Side-chain changes in an antibody against ribosomal protein uS8

The target is small ribosomal subunit protein uS8: MSMQDPIADMLTRIRNGQAANKVAINMPSSKLKVAIANVLAAEGYIESVKVLEGAKPELEITLKYFQGKPVVESIQRVSRPGLRIYKRKDELPKVMGGLGVAVISTSKGVMTDRAARQAGLGGEIICYVA

The starting binder is an antibody Fv: VH: QVQLVQSGAEVKKPGASVKVSCKAFGYTFTKYLAHWVRQAPGQGLEWVGWINPKNGNTRYAQKFQGRVTMTRDTSISTAYMELSRLRSDDTAVYYCARVYPSLGFPIASWGQGTMVTVSS VL: DIQMTQSPSSVSASVGDRVTIACQASQYINEFLNWYQQRPGKAPQLLIYAASNLLSGVPSRFSGSGSGTDFTLTINSLQPEDFATYYCQQSLDDIFTFGGGTKLEIK

Backbone model:
């Protein structure tokens, strides 16, 4: 049995793309990947998100740099298939004391830890970004 | 180079307060958390809490809640930890530390430590 | 709070020996586990971050492994400068906790 984690793969592609100073990266699209990418874009960690139509839809992420340095300094998988980490609204951690974000999958969608707290929601911790 | 320079050793009586300072060099002070960790003589490391120097938000270990106050002065890149109602078991070396936002969020930079001795 | 349990609390070993130190988390922490070395009278120093990543400048005789709840620090071919106390620390949540430490002494 293979315990593949497409989200861990997505995050690794972002890290590697930034380390190689790429303008954009591509990967197979999924609803969850798109939802995560939209949160990253809204928080200013990536420049843009595009789904390229076709027989096998692709997700294109335009990476973001400031003064020649990647805006995403770290991005790390927290939950994984088979070993999911759920937190109640009052247990959501603050990444770097609020200098970063946690991406949370809630009953109302994928959002930041700040947005989940404001909505009174807990959920699964997908990743940390700083 | 990144450096954290702490205030000197303190000797206090039970019931008093102590305020330890930690001046940061070589990095943008407001971009990284300042953590405080203590170590009683012959004992292990014990996390006290963190302060976000950008906005002043804090989180404290439950054990210290109500007795510790962390503050900062961004104009001089300095973090402070004040511990009140001191007891003899507060005798320890107090370290300030900077967490690096790499994989695992490790503590990559430590101050030299400040010995606080509480004795009657 | 996530409890970190280190074992053994101390170990006596000779130069050239292989030493293994264990660290167990009370709940799943993925790879959010860091290892520190502390020599007597000194501040701790980072050795290994995110379970298995060796900090630049740390000798290759050190290695870390594990994921989830069970983690190991291994020192192959122990050197005189390795006699120190070693701590694991979890960083999964914003409340950090340390293991109790493992004191490595010369036999």
């Amino acid at each position: 049995m293979s315990m593949q984690d497409p989200i861990a793969d997505m995050l690794t592609r972002i890290r590697n793309g930034q380390a190689a100073n790429k303008v954009a990266i591509n990967m197979p699209s999924s609803k969850l990947k798109v939802a995560i990418a939209n949160v990253l874009a809204a928080e200013g960690y990536i420049e843009s998100v595009k789904v390229l139509e076709g027989a096998k839809p692709e997700l294109e992420i335009t990476l973001k740099y400031f003064q020649g340095k990647p805006v995403v300094e770290s991005i790390q998988r927290v939950s994984r298939p088979g070993l999911r980490i759920y937190k109640r609204k009052d247990e959501l951690p603050k990444v770097m004391g609020g200098l970063g974000v946690a991406v949370i999958s809630t009953s109302k969608g994928v959002m930041t830890d700040r947005a989940a707290r404001q909505a009174g929601l807990g959920g699964e911790i997908i990743c940390y970004v700083a | 180079q990144v450096q954290l320079v702490q205030s000197g050793a303190e000797v206090k009586k039970p019931g008093a307060s102590v305020k330890v300072s930690c001046k940061a060099f070589g990095y943008t002070f407001t971009k990284y958390l300042a953590h405080w960790v203590r170590q009683a003589p012959g004992q292990g490391l014990e996390w006290v809490g963190w302060i976000n120097p950008k906005n002043g938000n804090t989180r404290y270990a439950q054990k210290f809640q109500g007795r510790v106050t962390m503050t900062r002065d961004t104009s001089i890149s300095t973090a402070y930890m004040e511990l009140s109602r001191l007891r003899s078991d507060d005798t320890a070396v107090y370290y300030c530390a900077r967490v690096y936002p790499s994989l695992g969020f490790p503590i990559a930079s430590w101050g030299q430590g400040t010995m606080v001795t509480v004795s009657s | 709070d996530i409890q970190m349990t280190q074992s053994p609390s101390s170990v006596s070993a000779s130069v050239g020996d292989r030493v293994t130190i264990a660290c167990q988390a009370s709940q799943y922490i993925n790879e959010f586990l860091n290892w520190y070395q502390q020599r007597p009278g000194k501040a701790p120093q980072l050795l290994i971050y995110a379970a298995s990543n060796l900090l630049s400048g740390v000798p290759s005789r050190f290695s870390g492994s594990g994921s989830g709840t069970d983690f190991t620090l291994t020192i192959n071919s122990l050197q005189p400068e390795d006699f120190a106390t070693y701590y694991c620390q979890q960083s999964l949540d914003d409340i950090f906790t340390f293991g109790g430490g493992t004191k490595l002494e010369i036999k």

Binder residues are marked HC (heavy chain) or LC (light chain), and unmarked residues belong to the target. Numbering runs sequentially along each chain and follows no antibody scheme. Every structure and binding effect here is computed, not measured.

The site combines strand residues, including E73, S74, Q76, I85, K87 and Y128, with loops around R80 and from L92 to L99. The heavy chain covers M96, G97 and L99 and reaches the strand at S74 and Q76. The light chain meets V78, R80 and I85, and both chains touch K94 and Y128. Each trial is compared with the baseline, the best design so far.

1. Q: HC P101, in CDR-H3, rests against E73 and M96, and its backbone hydrogen-bonds to S74. What does HC P101H do? A: It is predicted to destabilize the complex greatly, so the baseline stays. Histidine keeps those contacts and adds a hydrogen bond to E73, but light-chain contacts shift, with LC D94 losing P93 and K94. The larger, less constrained residue may alter how the whole antibody sits.

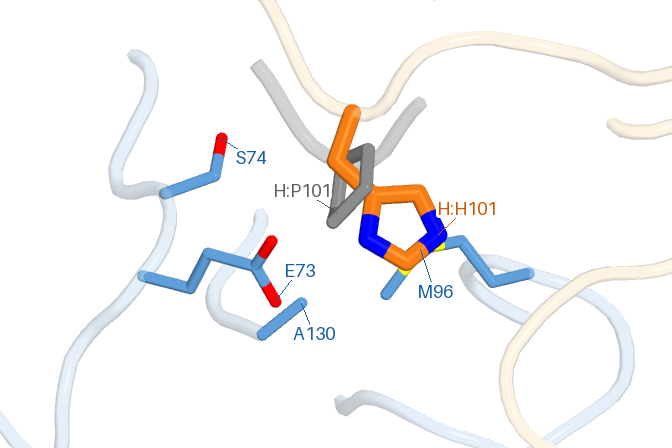
HC P101H, with the old side chain in gray, the new one in orange and target E73, S74, M96 and A130 in blue. Throughout, dashed lines are the polar contacts of just the one model drawn; only those that persist from model to model count as bonds in the text.

2. Q: HC G104, also in CDR-H3, makes a backbone hydrogen bond to Q76. How does HC G104I fare? A: It is predicted to be tolerated, without gain, and is not kept. Isoleucine touches S74, Q76, V95 and Y128, but the backbone bond and the contacts of HC P101 disappear. The gains and losses probably cancel.

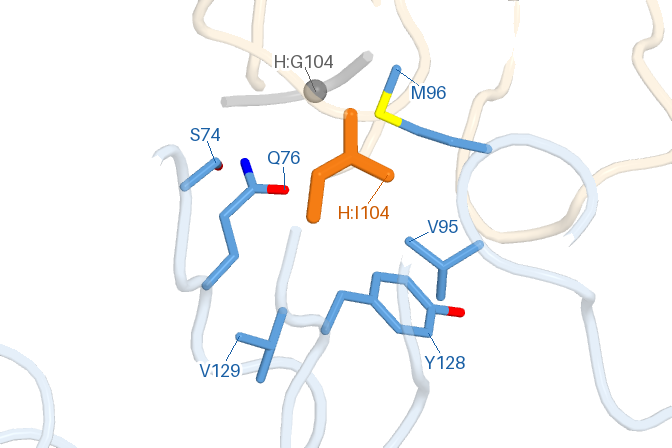
HC G104I near target S74, Q76, V95 and Y128, with the old binder laid onto the new pose.

3. Q: HC Y32, in CDR-H1, only grazes E73, M96 and L99. What follows from HC Y32L? A: Predicted affinity is about the same, and tyrosine stays. Leucine brushes M96 and L99, which suggests that neither side chain contributes much in this setting.

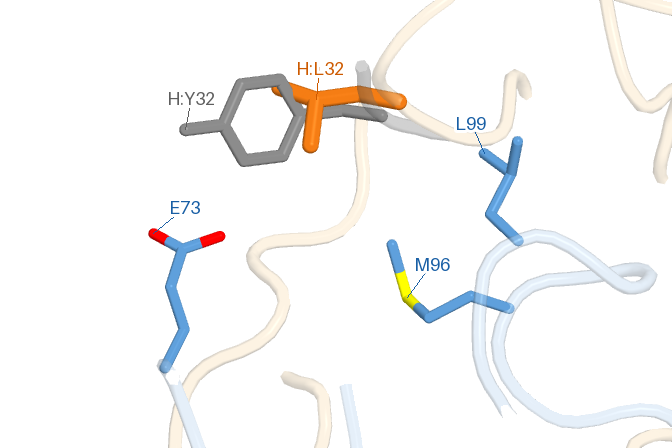
HC Y32L beside target E73, M96 and L99.

4. Q: LC F32, in CDR-L1, lies against Q76, V78 and Y128. What is the effect of LC F32W? A: The predicted effect is strongly negative, and the change is dropped. The complex cannot be modelled reliably, so the new contacts are unknown. One possibility is that tryptophan's double ring is too large for the space.

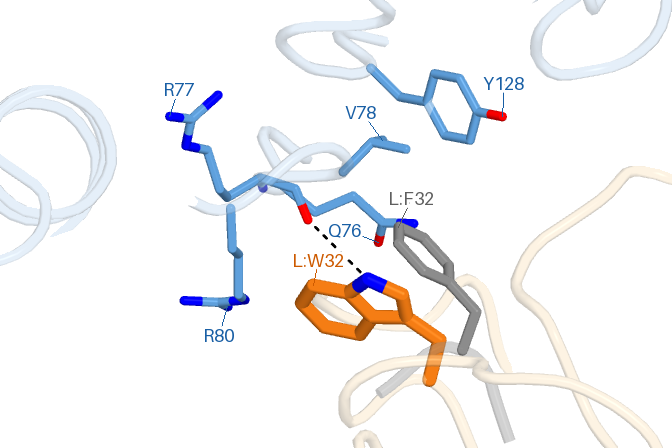
LC F32W with target Q76, V78, R80 and Y128.

5. Q: HC L33, in CDR-H1, contacts M96 and G97. What happens with HC L33A? A: It is predicted to stabilize the complex and becomes the baseline. Alanine still touches M96, and HC Y32 now settles against that methionine too, although the hydrogen bonds from HC P101 to S74 and from LC D94 to K94 are lost. A smaller side chain may give the M96 loop room to fit.

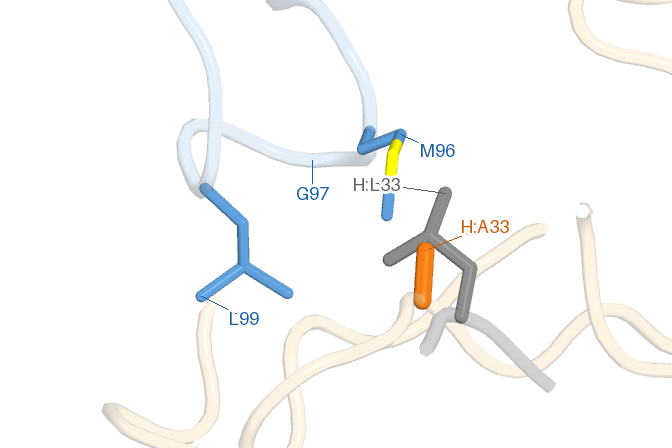
HC L33A next to target M96, G97 and L99.

6. Q: HC A34, next along CDR-H1, has no lasting contact with the target. Does HC A34I matter? A: The predicted effect is neutral, so the baseline is unchanged. Isoleucine makes no lasting contact either. HC Y32 gains E73, and HC V99 replaces HC P101 against M96, apparently with little net benefit.

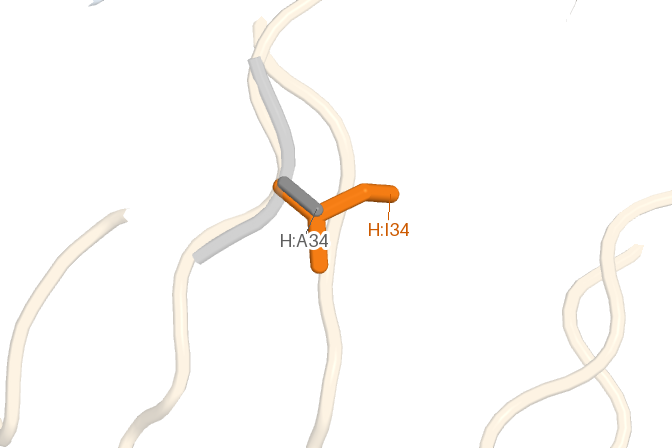
HC A34I, with no target residue close enough to draw.

7. Q: HC N57, in CDR-H2, sits just within reach of K94. What does HC N57D do? A: Predicted affinity is higher, and the change joins the baseline. Aspartate forms a salt bridge with K94, LC D94 regains its bond to that residue's backbone, and HC Y32 hydrogen-bonds to E73. Aspartate and asparagine are nearly the same size, so the new negative charge is the likely cause.

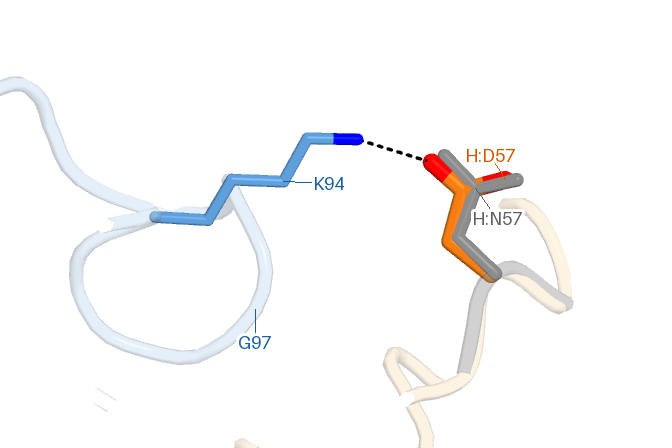
HC N57D near target K94 and G97.

8. Q: LC D94, in CDR-L3, touches P93 and K94 and hydrogen-bonds to the K94 backbone. How does LC D94I compare? A: It is predicted to be damaging and is set aside. Isoleucine still touches K94, but loses P93, and its side chain cannot form a hydrogen bond. That loss seems to outweigh a new salt bridge between LC E31 and R80.

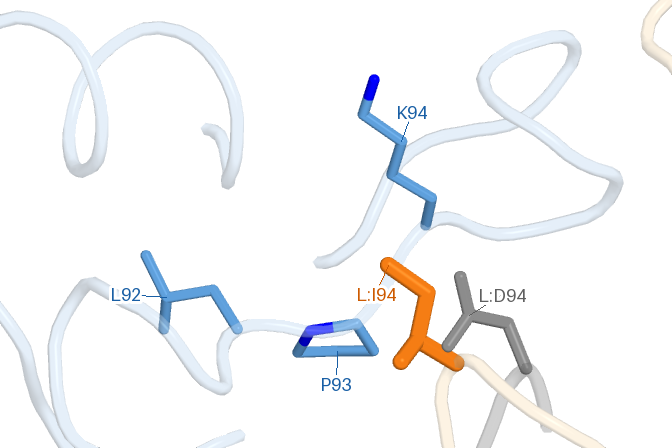
LC D94I beside target L92, P93 and K94.

9. Q: HC P101 now contacts E73 and M96 without bonding to S74. What about HC P101S? A: Predicted affinity hardly moves, and proline stays. Serine keeps both contacts, restores the backbone bond to S74 and hydrogen-bonds to E73, while HC Y32 loses its own bond to E73. Proline thus seems dispensable, and histidine's trouble may have been bulk, though it was tried on an earlier baseline.

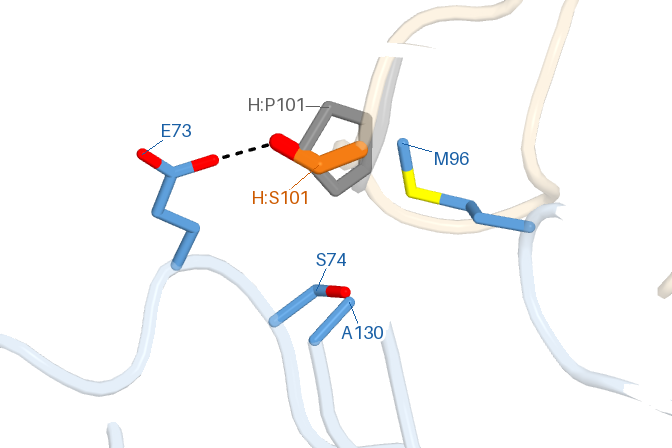
HC P101S among target E73, S74, M96 and A130.

10. Q: HC I107, in CDR-H3, has no steady partner on the target, while LC D93, in CDR-L3, forms a salt bridge with K87. What do HC I107L and LC D93P do together? A: The pair is predicted to destabilize the complex and is not kept. Leucine stays off the target, and proline trades the salt bridge for contact with Y128. CDR-H3 also shifts, gaining contacts at E73 and S74 and losing them at Q76. Either change could be responsible.

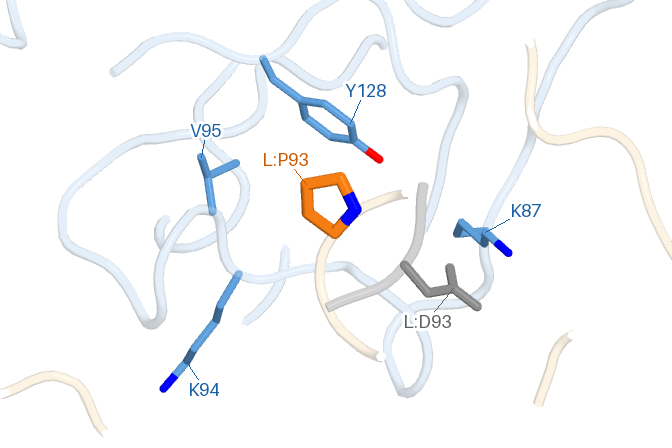
LC D93P near target K87, K94, V95 and Y128.

11. Q: HC P53, in CDR-H2, lightly brushes L99. What comes of HC P53L? A: It is predicted to be tolerated but no better, so the baseline stands. Leucine finds no steady contact. HC P101 regains its bond to S74, perhaps offsetting the lost HC Y32 bond to E73 and the lost HC A33 contact with M96.

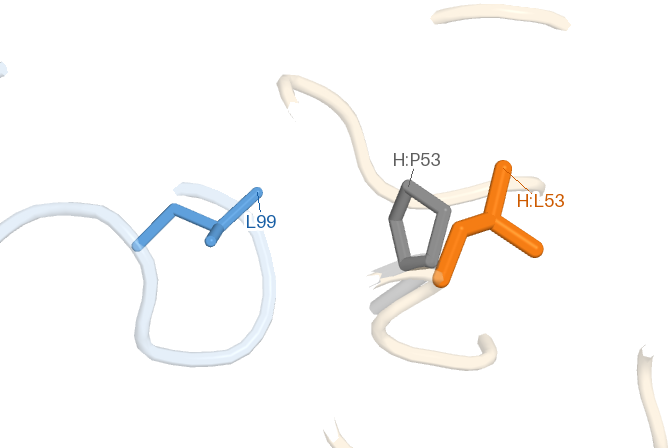
HC P53L beside target L99.

12. Q: Neither HC P106, in CDR-H3, nor LC F96, in CDR-L3, consistently touches the target. What is the result of HC P106G with LC F96Y? A: The pair is predicted to be advantageous, and both enter the baseline. Neither new residue engages the target, so direct contacts do not explain the gain. Elsewhere, HC P101 picks up S74 and A130 and HC Y32 leans on E73, while HC L103 and HC G104 release Q76 and LC N30 loses its bond to R77. The loops may settle differently, but neither change can be credited alone.

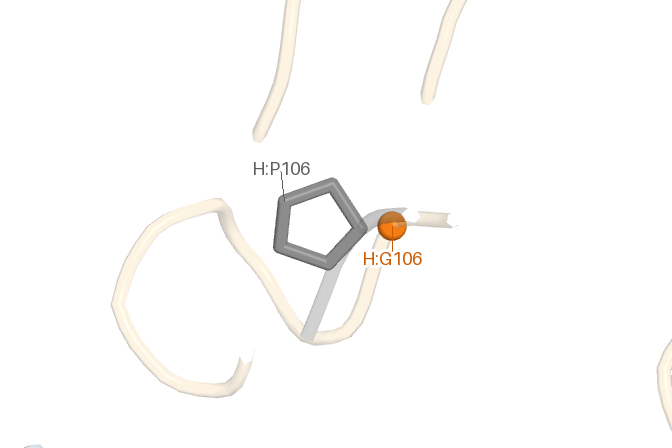
HC P106G, with no target residue near enough to show.

13. Q: LC D93 now only skims P93, and HC I107 remains off the target. How do HC I107L and LC D93P fare on this baseline? A: Predicted affinity is lower, and both are dropped. Proline meets V95 and Y128, while leucine still has no steady contact. HC F105 leaves M96 and Y128 for S74, and HC P101 loses its bond to S74. Disturbed hydrophobic packing is a plausible cost.

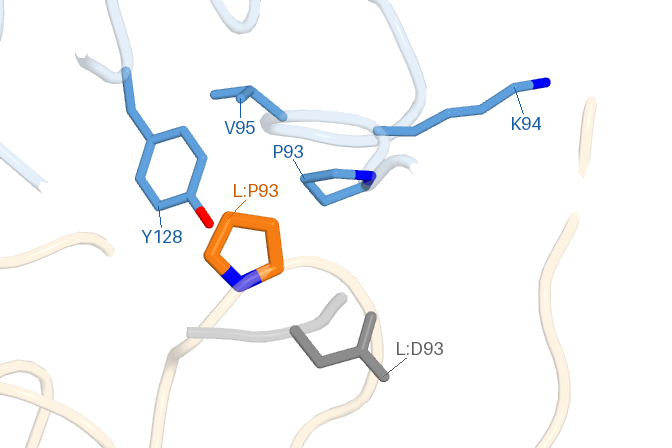
LC D93P with target P93, K94, V95 and Y128.

14. Q: Starting from the same faint contact with P93, what does LC D93S do alone? A: The predicted effect is negligible, and aspartate stays. Serine has no steady contact with the target. The charge seems unnecessary on this baseline, which points to the proline, HC I107L or their combination as the problem in trial 13.

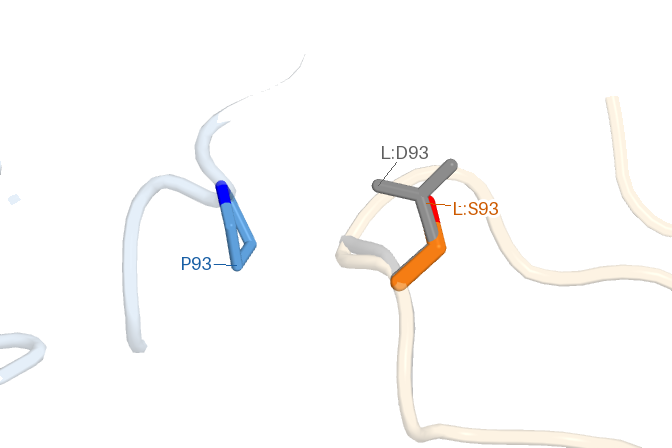
LC D93S near target P93.

15. Q: LC D94 still touches P93 and K94 and bonds to the K94 backbone. What does LC D94I do on the current baseline? A: It is predicted to be severely damaging, and the baseline holds. Isoleucine touches both residues but loses the hydrogen bond. CDR-L1 also rearranges: LC Y28 gains R80 and I85, while LC Q27 lets go of K87 and LC N30 of L83. Both trials at this position suggest that nonpolar contact is a poor substitute for the polar bond.

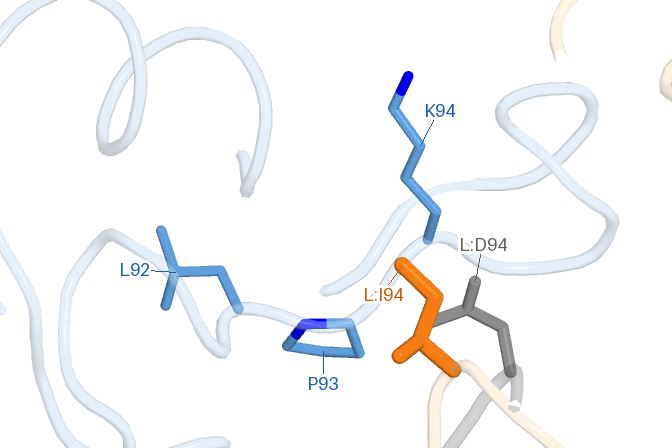
LC D94I alongside target L92, P93 and K94.

The best design overall comes from trial 12 and carries HC L33A, HC N57D, HC P106G and LC F96Y. Its predicted affinity is far higher than that of the start, and its interface is modelled with confidence.

Its sequence is: VH: QVQLVQSGAEVKKPGASVKVSCKAFGYTFTKYAAHWVRQAPGQGLEWVGWINPKNGDTRYAQKFQGRVTMTRDTSISTAYMELSRLRSDDTAVYYCARVYPSLGFGIASWGQGTMVTVSS VL: DIQMTQSPSSVSASVGDRVTIACQASQYINEFLNWYQQRPGKAPQLLIYAASNLLSGVPSRFSGSGSGTDFTLTINSLQPEDFATYYCQQSLDDIYTFGGGTKLEIK

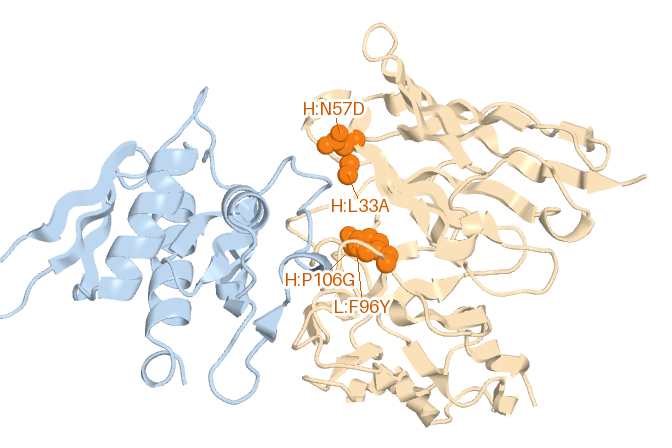
The whole final complex, with the target in pale blue, the binder in pale orange and the side chains that differ from the start as orange spheres.

What does uS8 want from a binder? The predictions favor a close but uncrowded fit around the loop from K94 to L99. M96 is surrounded by HC Y32, HC A33, HC V99, HC P101 and HC F105, with alanine preferred to leucine at HC 33 and compact proline or serine suiting HC 101. HC W50, HC N52 and HC K54 cover G97 and L99 between them. Around K94, the predictions favor two aspartates: HC D57 for its charge and LC D94 for its backbone.

Across the rest of the modelled site, the aromatic rings of HC F105 and LC F32 lie against Y128, which also bonds to the backbone of LC L92. CDR-L1 supplies polar partners: LC Q27 for K87, LC N30 for the backbone of V78 and L83, and LC E31 for R80. Behind the interface, HC G106 and LC Y96 are favored as a pair.

The predictions argue against histidine at HC 101, tryptophan at LC 32, isoleucine at LC 94, and HC I107L combined with LC D93P. They also give little reason to add bulk just to gain contacts, since a new contact in one place often comes with a loss in another.